Nanobody design against a bacterial GLPGLI family protein

Target, a GLPGLI family protein: MSRKKTFDDGSYVEWVDRETLKYTSGDFSVLVWVDFEPGLFSGGRIIKASSIKNWDAKPAGSPATIDEDIKQDIINKIQQYYKSFKKKYRVEKSSD

Starting binder, a nanobody (VHH): QVQLVESGGGLVQPGGSLRLSCAASRSLSDFTFAGWYRQAPGKERESVASHGIGLPDRYADSVKGRFTISRDNAKNTVYLQMNSLKPEDTAVYYCTTFDPVADEDSWGQGTQVTVSS

The predicted pose of the binder on its target:
Amino acid sequence: MSRKKTFDDGSYVEWVDRETLKYTSGDFSVLVWVDFEPGLFSGGRIIKASSIKNWDAKPAGSPATIDEDIKQDIINKIQQYYKSFKKKYRVEKSSD
Amino acid sequence: QVQLVESGGGLVQPGGSLRLSCAASRSLSDFTFAGWYRQAPGKERESVASHGIGLPDRYADSVKGRFTISRDNAKNTVYLQMNSLKPEDTAVYYCTTFDPVADEDSWGQGTQVTVSS
Repeated sequence: MSRKKTFDDGSYVEWVDRETLKYTSGDFSVLVWVDFEPGLFSGGRIIKASSIKNWDAKPAGSPATIDEDIKQDIINKIQQYYKSFKKKYRVEKSSD
Repeated sequence: QVQLVESGGGLVQPGGSLRLSCAASRSLSDFTFAGWYRQAPGKERESVASHGIGLPDRYADSVKGRFTISRDNAKNTVYLQMNSLKPEDTAVYYCTTFDPVADEDSWGQGTQVTVSS
């Protein structure tokens, strides 16, 4: 079982493999790709914003597309997680 | 910090098999993720296999069905079974671990795998 980071609104992130965070809010969840910085062995992570497009789990009948405001909120929460550990990261935005 | 030592690399003919081992210097927690990366000459490192929790193990498309990651907690050892080896699998293979509680990544120094007739 993976460690969680729970946010004030009850949503949380947890690692599910070496490159994947799972964001959960109620019955919604999405897998967020968090890759290693190329060419470095010592760390640094890249939050792949392009992986935050559609819910991987959702209630029946709910829209699959993640609104841009919700996407930005998820990114902000993951950044908050990394800031609390004082770890290197950057966000790689998706191309259109 | 965990120290990782890979072994089991070598020269093998196409179609052959190798089993890589990665010995950890201390017990790995149940929450520690293990994985294998490789780096071929002139290329960036690429993920080969990742042990998942709550999800199936992940593999690069180029190795699916041929490679299997496994873990023996009693021996503090992570394995990569490599079958049906191809010349394209030639690379230095690195064992990696990630402890999400400590937020620590560890890397081995690598073991060379060469697939050539």

The site takes in the target's N-terminus, the stretch from Trp15 to Glu19, a strand and loop carrying Phe36, Leu40 and Phe41, nearby Arg45, and the region from Tyr81 to Tyr89. Residues are numbered sequentially along each chain, with no antibody scheme. Every structure and every change in binding described here is computed, and none is measured.

Trial 1 makes the swap Phe31Asp in CDR1, which is expected to help. The phenylalanine has no steady partner, whereas the aspartate forms a salt bridge with target Arg3, probably putting an idle position to use. Elsewhere, binder Ser50 shifts its hydrogen bond from target Glu19 to Asp17. This design becomes the running best.

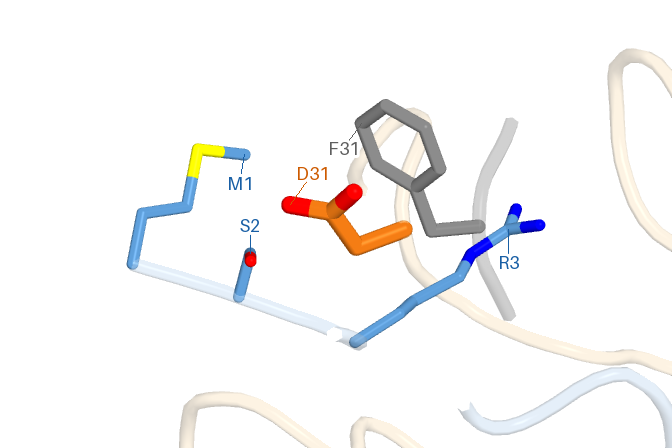
Phe31Asp beside target Met1, Ser2 and Arg3, with the old side chain gray, the new one orange and the target's residues blue. Here and below, any dashes link polar atoms that lie close in one sampled model; the description keeps to bonds found in a majority of the models.

Trial 2 adds Asp103Phe in CDR3, for a large predicted gain. The aspartate lies against target Phe85 and Lys87. The phenylalanine keeps both neighbors and also reaches Trp15, Tyr81 and Tyr82. This largely aromatic pocket seems to suit a nonpolar ring much better than a carboxylate, which is costly to take out of water. The running best now carries Asp31 and Phe103.

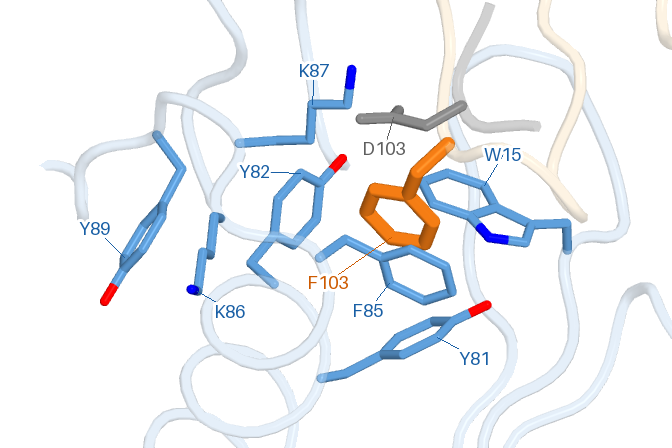
Asp103Phe among target Trp15, Tyr81, Tyr82, Phe85 and Lys87.

In trial 3, Asp105Trp in CDR3 is predicted to destabilize the complex greatly. Both side chains rest on target Phe36, but the aspartate forms a salt bridge with target Arg45, while the tryptophan only leans against it. Extra surface apparently cannot replace the charge pair.

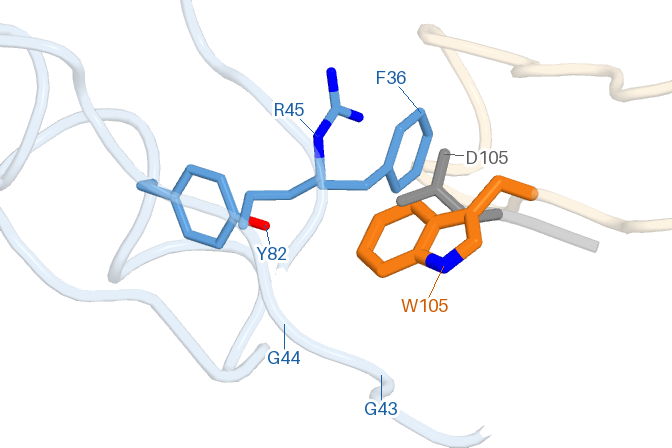
Asp105Trp near target Phe36, Arg45 and Tyr82.

Trial 4 combines Asp31Gly, Ser50Thr, Leu55His and Val101Gly, and the predicted loss is large. In the running best, Asp31 hydrogen-bonds to target Ser2 and lies against Ser2 and Arg3, while glycine retains only a backbone bond to Arg3. Gly101 likewise gives up most of the valine's contact with Ser2. Thr50 keeps the bond to target Asp17, and His55 adds one to Arg3. The glycines may loosen the hold on the target's N-terminus, but no single swap can be blamed.

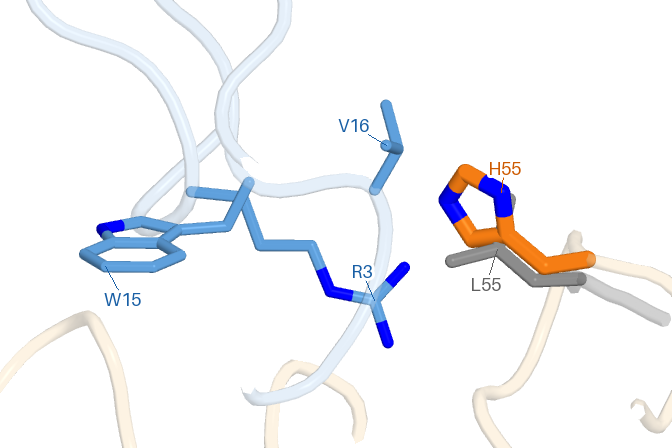
Leu55His with target Arg3, Trp15 and Val16.

Phe103Tyr, in trial 5, is expected to hurt badly. The tyrosine hydrogen-bonds to target Tyr82 and stays against Phe85 and Lys87, but loses Trp15 and Tyr81. Accommodating the hydroxyl plausibly draws the ring away from part of the pocket.

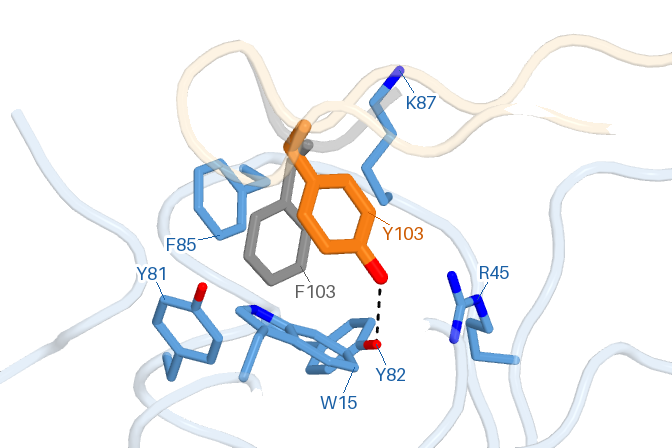
Phe103Tyr amid target Trp15, Tyr81, Tyr82, Phe85 and Lys87.

Trial 6 tries Leu55Trp in CDR2 and gives a predicted loss. The tryptophan keeps the leucine's contact with target Val16 and extends to Glu14, while binder Asp31 stops packing against target Arg3. The bulkier residue may disturb its surroundings, though the contacts offer no firm explanation.

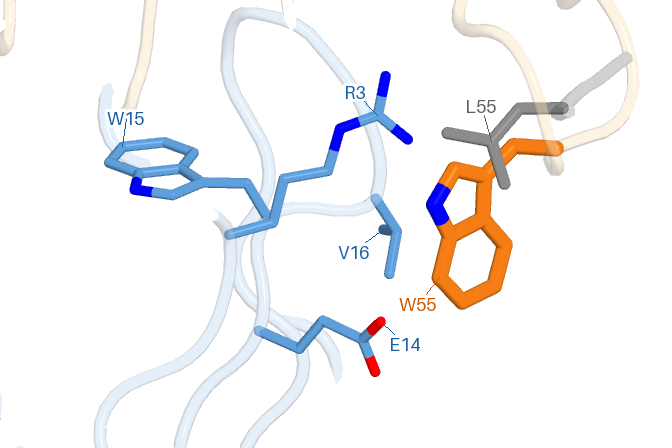
Leu55Trp alongside target Arg3, Glu14, Trp15 and Val16.

Trial 7 introduces Gly35Asp in CDR1, which is predicted to destabilize the complex severely. Where the glycine only grazes target Arg18, the aspartate forms a salt bridge with it. However, binder Tyr37 loses its packing against target Arg18, Glu19 and Phe36. A side chain here probably crowds the interface at a cost greater than the charge pair is worth.

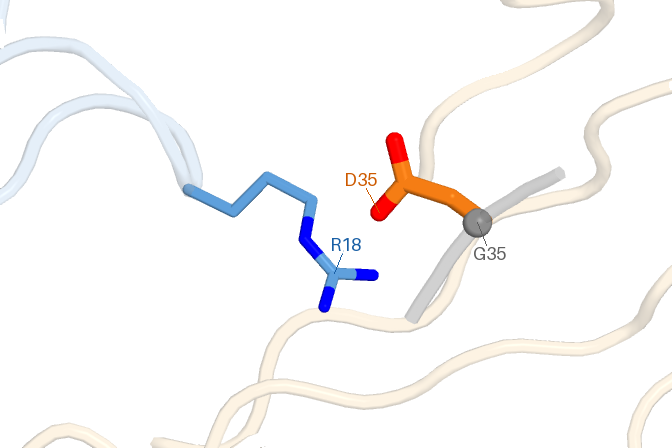
Gly35Asp next to target Arg18.

In trial 8, Asp30Lys, Phe98Pro, Val101Ile and Asp105Glu together bring a large predicted loss. The original residues contact target Arg3, Trp15, Ser2, Phe36 and Arg45. The variant cannot be placed reliably on the target, so its contacts are unknown. Losing the ring that meets Trp15 and putting a positive charge near Arg3 are both possible causes.

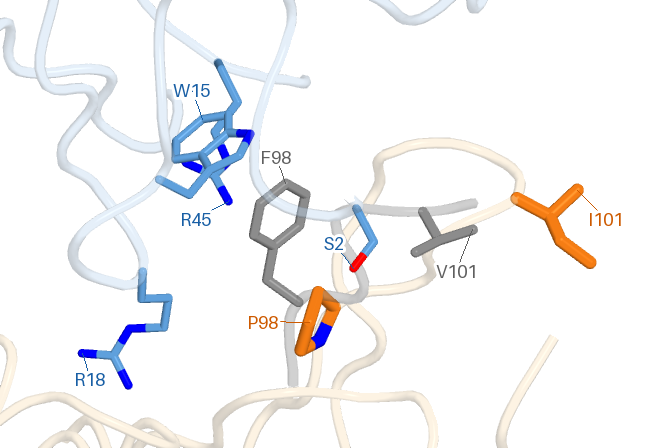
Val101Ile and Phe98Pro, laid onto the earlier design's pose, with target Ser2, Trp15, Arg18 and Arg45.

Trial 9 makes Ala34Val, Arg58Thr, Val101Leu and Phe103Asp, a set that is expected to hurt. Asp103 forms a salt bridge with target Lys87 and a hydrogen bond with Tyr89, but lacks the ring's contacts with Trp15 and Tyr81. Thr58 gives up the arginine's salt bridge to target Asp17, Leu101 leaves target Ser2, and Val34, like the alanine, only brushes target Arg18. The swaps at 58 and 103 are the likeliest causes, although neither is isolated here.

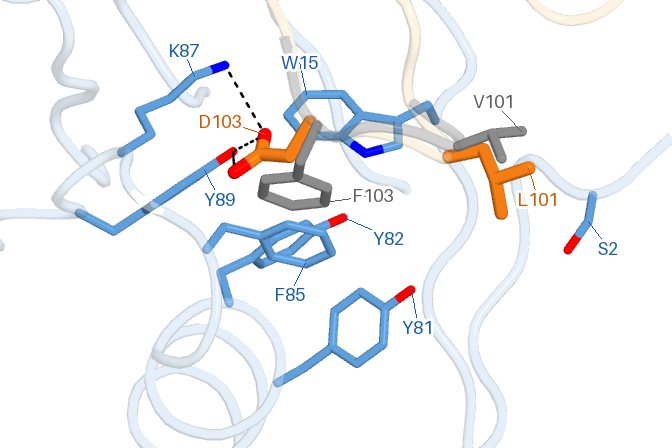
Phe103Asp and Val101Leu with target Ser2, Trp15, Tyr82, Phe85, Lys87 and Tyr89.

Trial 10 groups Asp30Asn, Thr32Ile, Ala34Ser and Phe103Trp, for a steep predicted loss. The tryptophan touches the same pocket residues as the phenylalanine, and Ser34 remains at the fringe of target Arg18. Positions 30 and 32 lose touch with target Arg3, as does the neighboring Asp31. Either a loosened CDR1 or strain from the larger ring could be responsible.

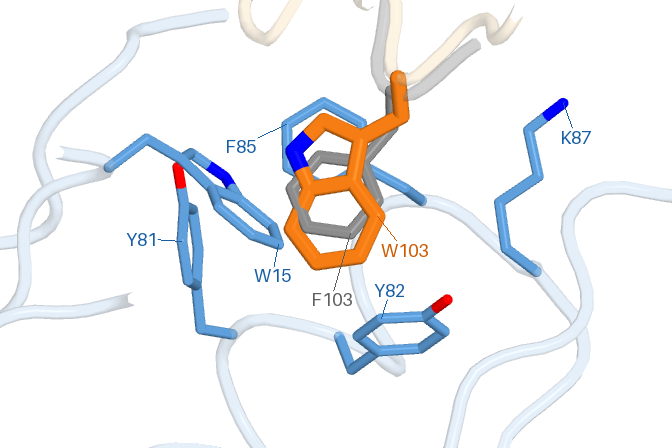
Phe103Trp among target Trp15, Tyr81, Tyr82, Phe85 and Lys87.

In trial 11, Phe33Tyr in CDR1 is predicted to destabilize the complex sharply. Either ring lies across target Arg3 and Trp15 through Arg18, and the tyrosine adds hydrogen bonds to Arg3 and the Trp15 backbone. Meanwhile, binder Asp31 and Ile53 lose contacts with Arg3, and binder Leu55 leaves Val16. Making room for the hydroxyl seems to unsettle a closely fitted patch.

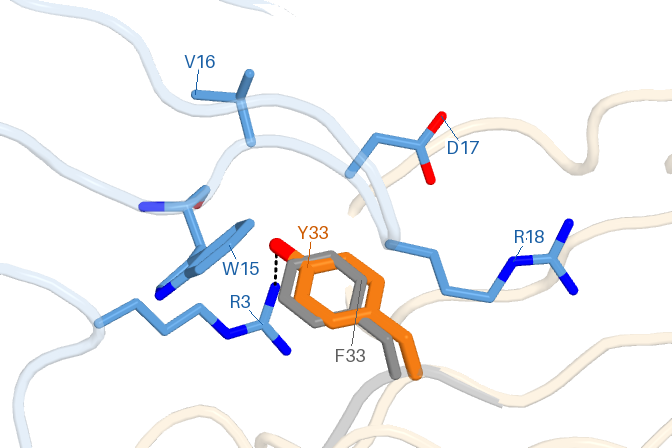
Phe33Tyr with target Arg3, Trp15, Val16, Asp17 and Arg18.

Trial 12, Phe98Asp in CDR3, is expected to hurt a great deal. The phenylalanine rests against target Trp15, and with aspartate in its place no dependable binding arrangement emerges. This suggests that the ring is an anchor, which a negative charge cannot replace even with target arginines nearby.

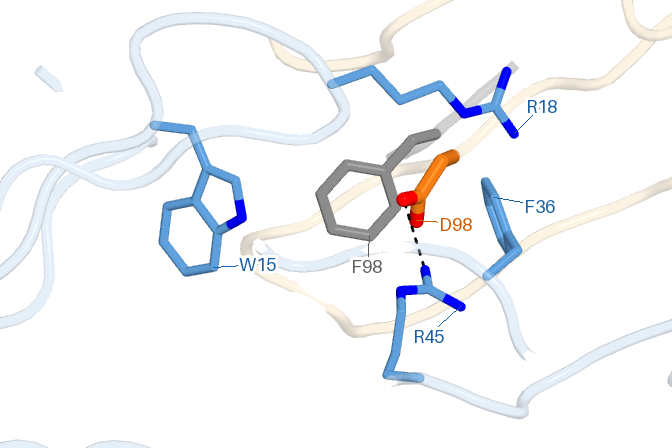
Phe98Asp near target Trp15, Arg18, Phe36 and Arg45.

With Asp105Glu, trial 13 gives a predicted loss. The glutamate preserves the salt bridge to target Arg45 but no longer lies against Phe36. Since tryptophan at this position keeps the packing and loses the charge pair, aspartate's advantage appears to be that it supplies both.

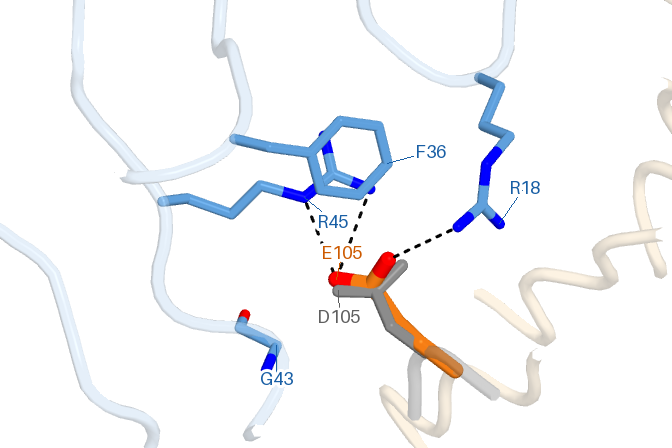
Asp105Glu beside target Arg18, Phe36 and Arg45.

Trial 14 joins Asp31Phe, Ser50Gly, Ile53Leu and Ala102Thr, and is predicted to destabilize the complex heavily. The swaps remove side chains that hydrogen-bond to target Ser2 (from Asp31) and Asp17 (from Ser50). Ile53 holds target Arg3 only through its backbone, and Ala102 hardly meets the target. The variant's modelled position is too uncertain to give new contacts, though undoing the swap from trial 1 probably contributes.

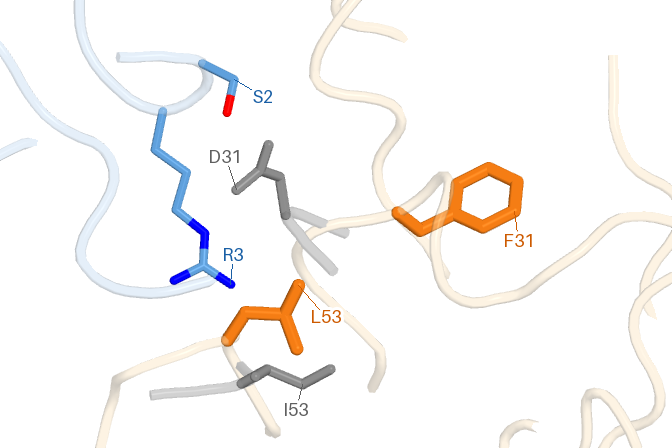
Asp31Phe and Ile53Leu, laid onto the earlier design's pose, with target Ser2 and Arg3.

In trial 15, Asp31Gly, Phe98Tyr, Ala102Val and Phe103Ile are expected to hurt. Gly31 keeps only its backbone bond to target Arg3, and Ile103 stays in the pocket without reaching target Trp15. Tyr98 adds a hydrogen bond to Trp15 while still resting on it, and Val102 remains peripheral. The contacts lost at 31 and 103 may outweigh the new bond.

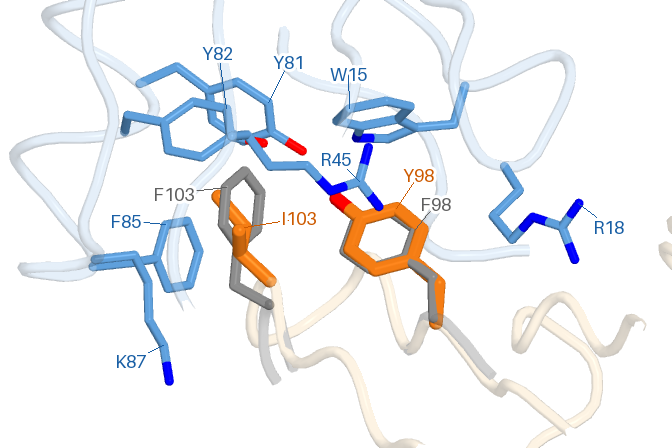
Phe103Ile and Phe98Tyr with target Trp15, Arg18, Tyr81, Tyr82 and Phe85.

Trial 16 brings together Ala34Val, Ile53Glu, Thr96Glu and Val101Leu, which are predicted to stabilize the complex. Thr96 in CDR3 offers a hydrogen bond to target Arg18, whereas Glu96 forms salt bridges with both Arg18 and Arg45 of the target. The other swapped positions keep much the same contacts. Binder Trp36 and Tyr37 gain hydrogen bonds to Arg18, while Phe103 loses touch with target Tyr81 and Lys87. Pairing with both arginines is the most plausible source of the gain, but Glu96 is not tested alone. All four swaps are carried forward.

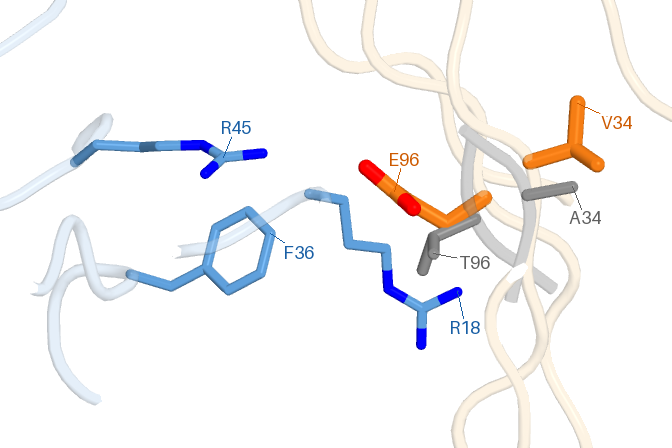
Thr96Glu and Ala34Val with target Arg18, Phe36 and Arg45.

The design from trial 16 is the best overall, with a large predicted gain over the start. It carries Phe31Asp, Ala34Val, Ile53Glu, Thr96Glu, Val101Leu and Asp103Phe, and its interface is modelled with confidence.

Final sequence: QVQLVESGGGLVQPGGSLRLSCAASRSLSDDTFVGWYRQAPGKERESVASHGEGLPDRYADSVKGRFTISRDNAKNTVYLQMNSLKPEDTAVYYCETFDPLAFEDSWGQGTQVTVSS

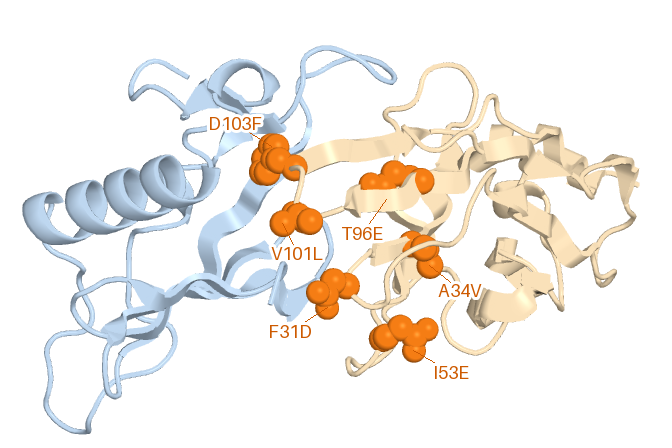
The whole final complex, with the target pale blue, the binder pale orange and the side chains that differ from the start as orange spheres.

Against this target, the predictions favor phenylalanines at binder positions 33, 98 and 103, gathered around target Trp15. In the final model, Phe103 also meets target Val34, Arg45, Tyr82, Phe85, Lys88 and Tyr89. Around that core they favor well-placed acidic residues: Asp31 at target Ser2 and Arg3, Asp105 at target Phe36 and Arg45, and probably Glu96 between target Arg18 and Arg45. The framework takes part too, with Tyr37 against target Arg18, Glu19 and Phe36, and Tyr94 and Trp107 against target Phe41.

The predictions disfavor a ring hydroxyl at 33 or 103, aspartate at 35, 98 or 103, tryptophan at 55 or 105, and the longer glutamate at 105. Several of these swaps add a hydrogen bond or salt bridge and still give a predicted loss, so a new polar contact is best weighed against the packing it displaces.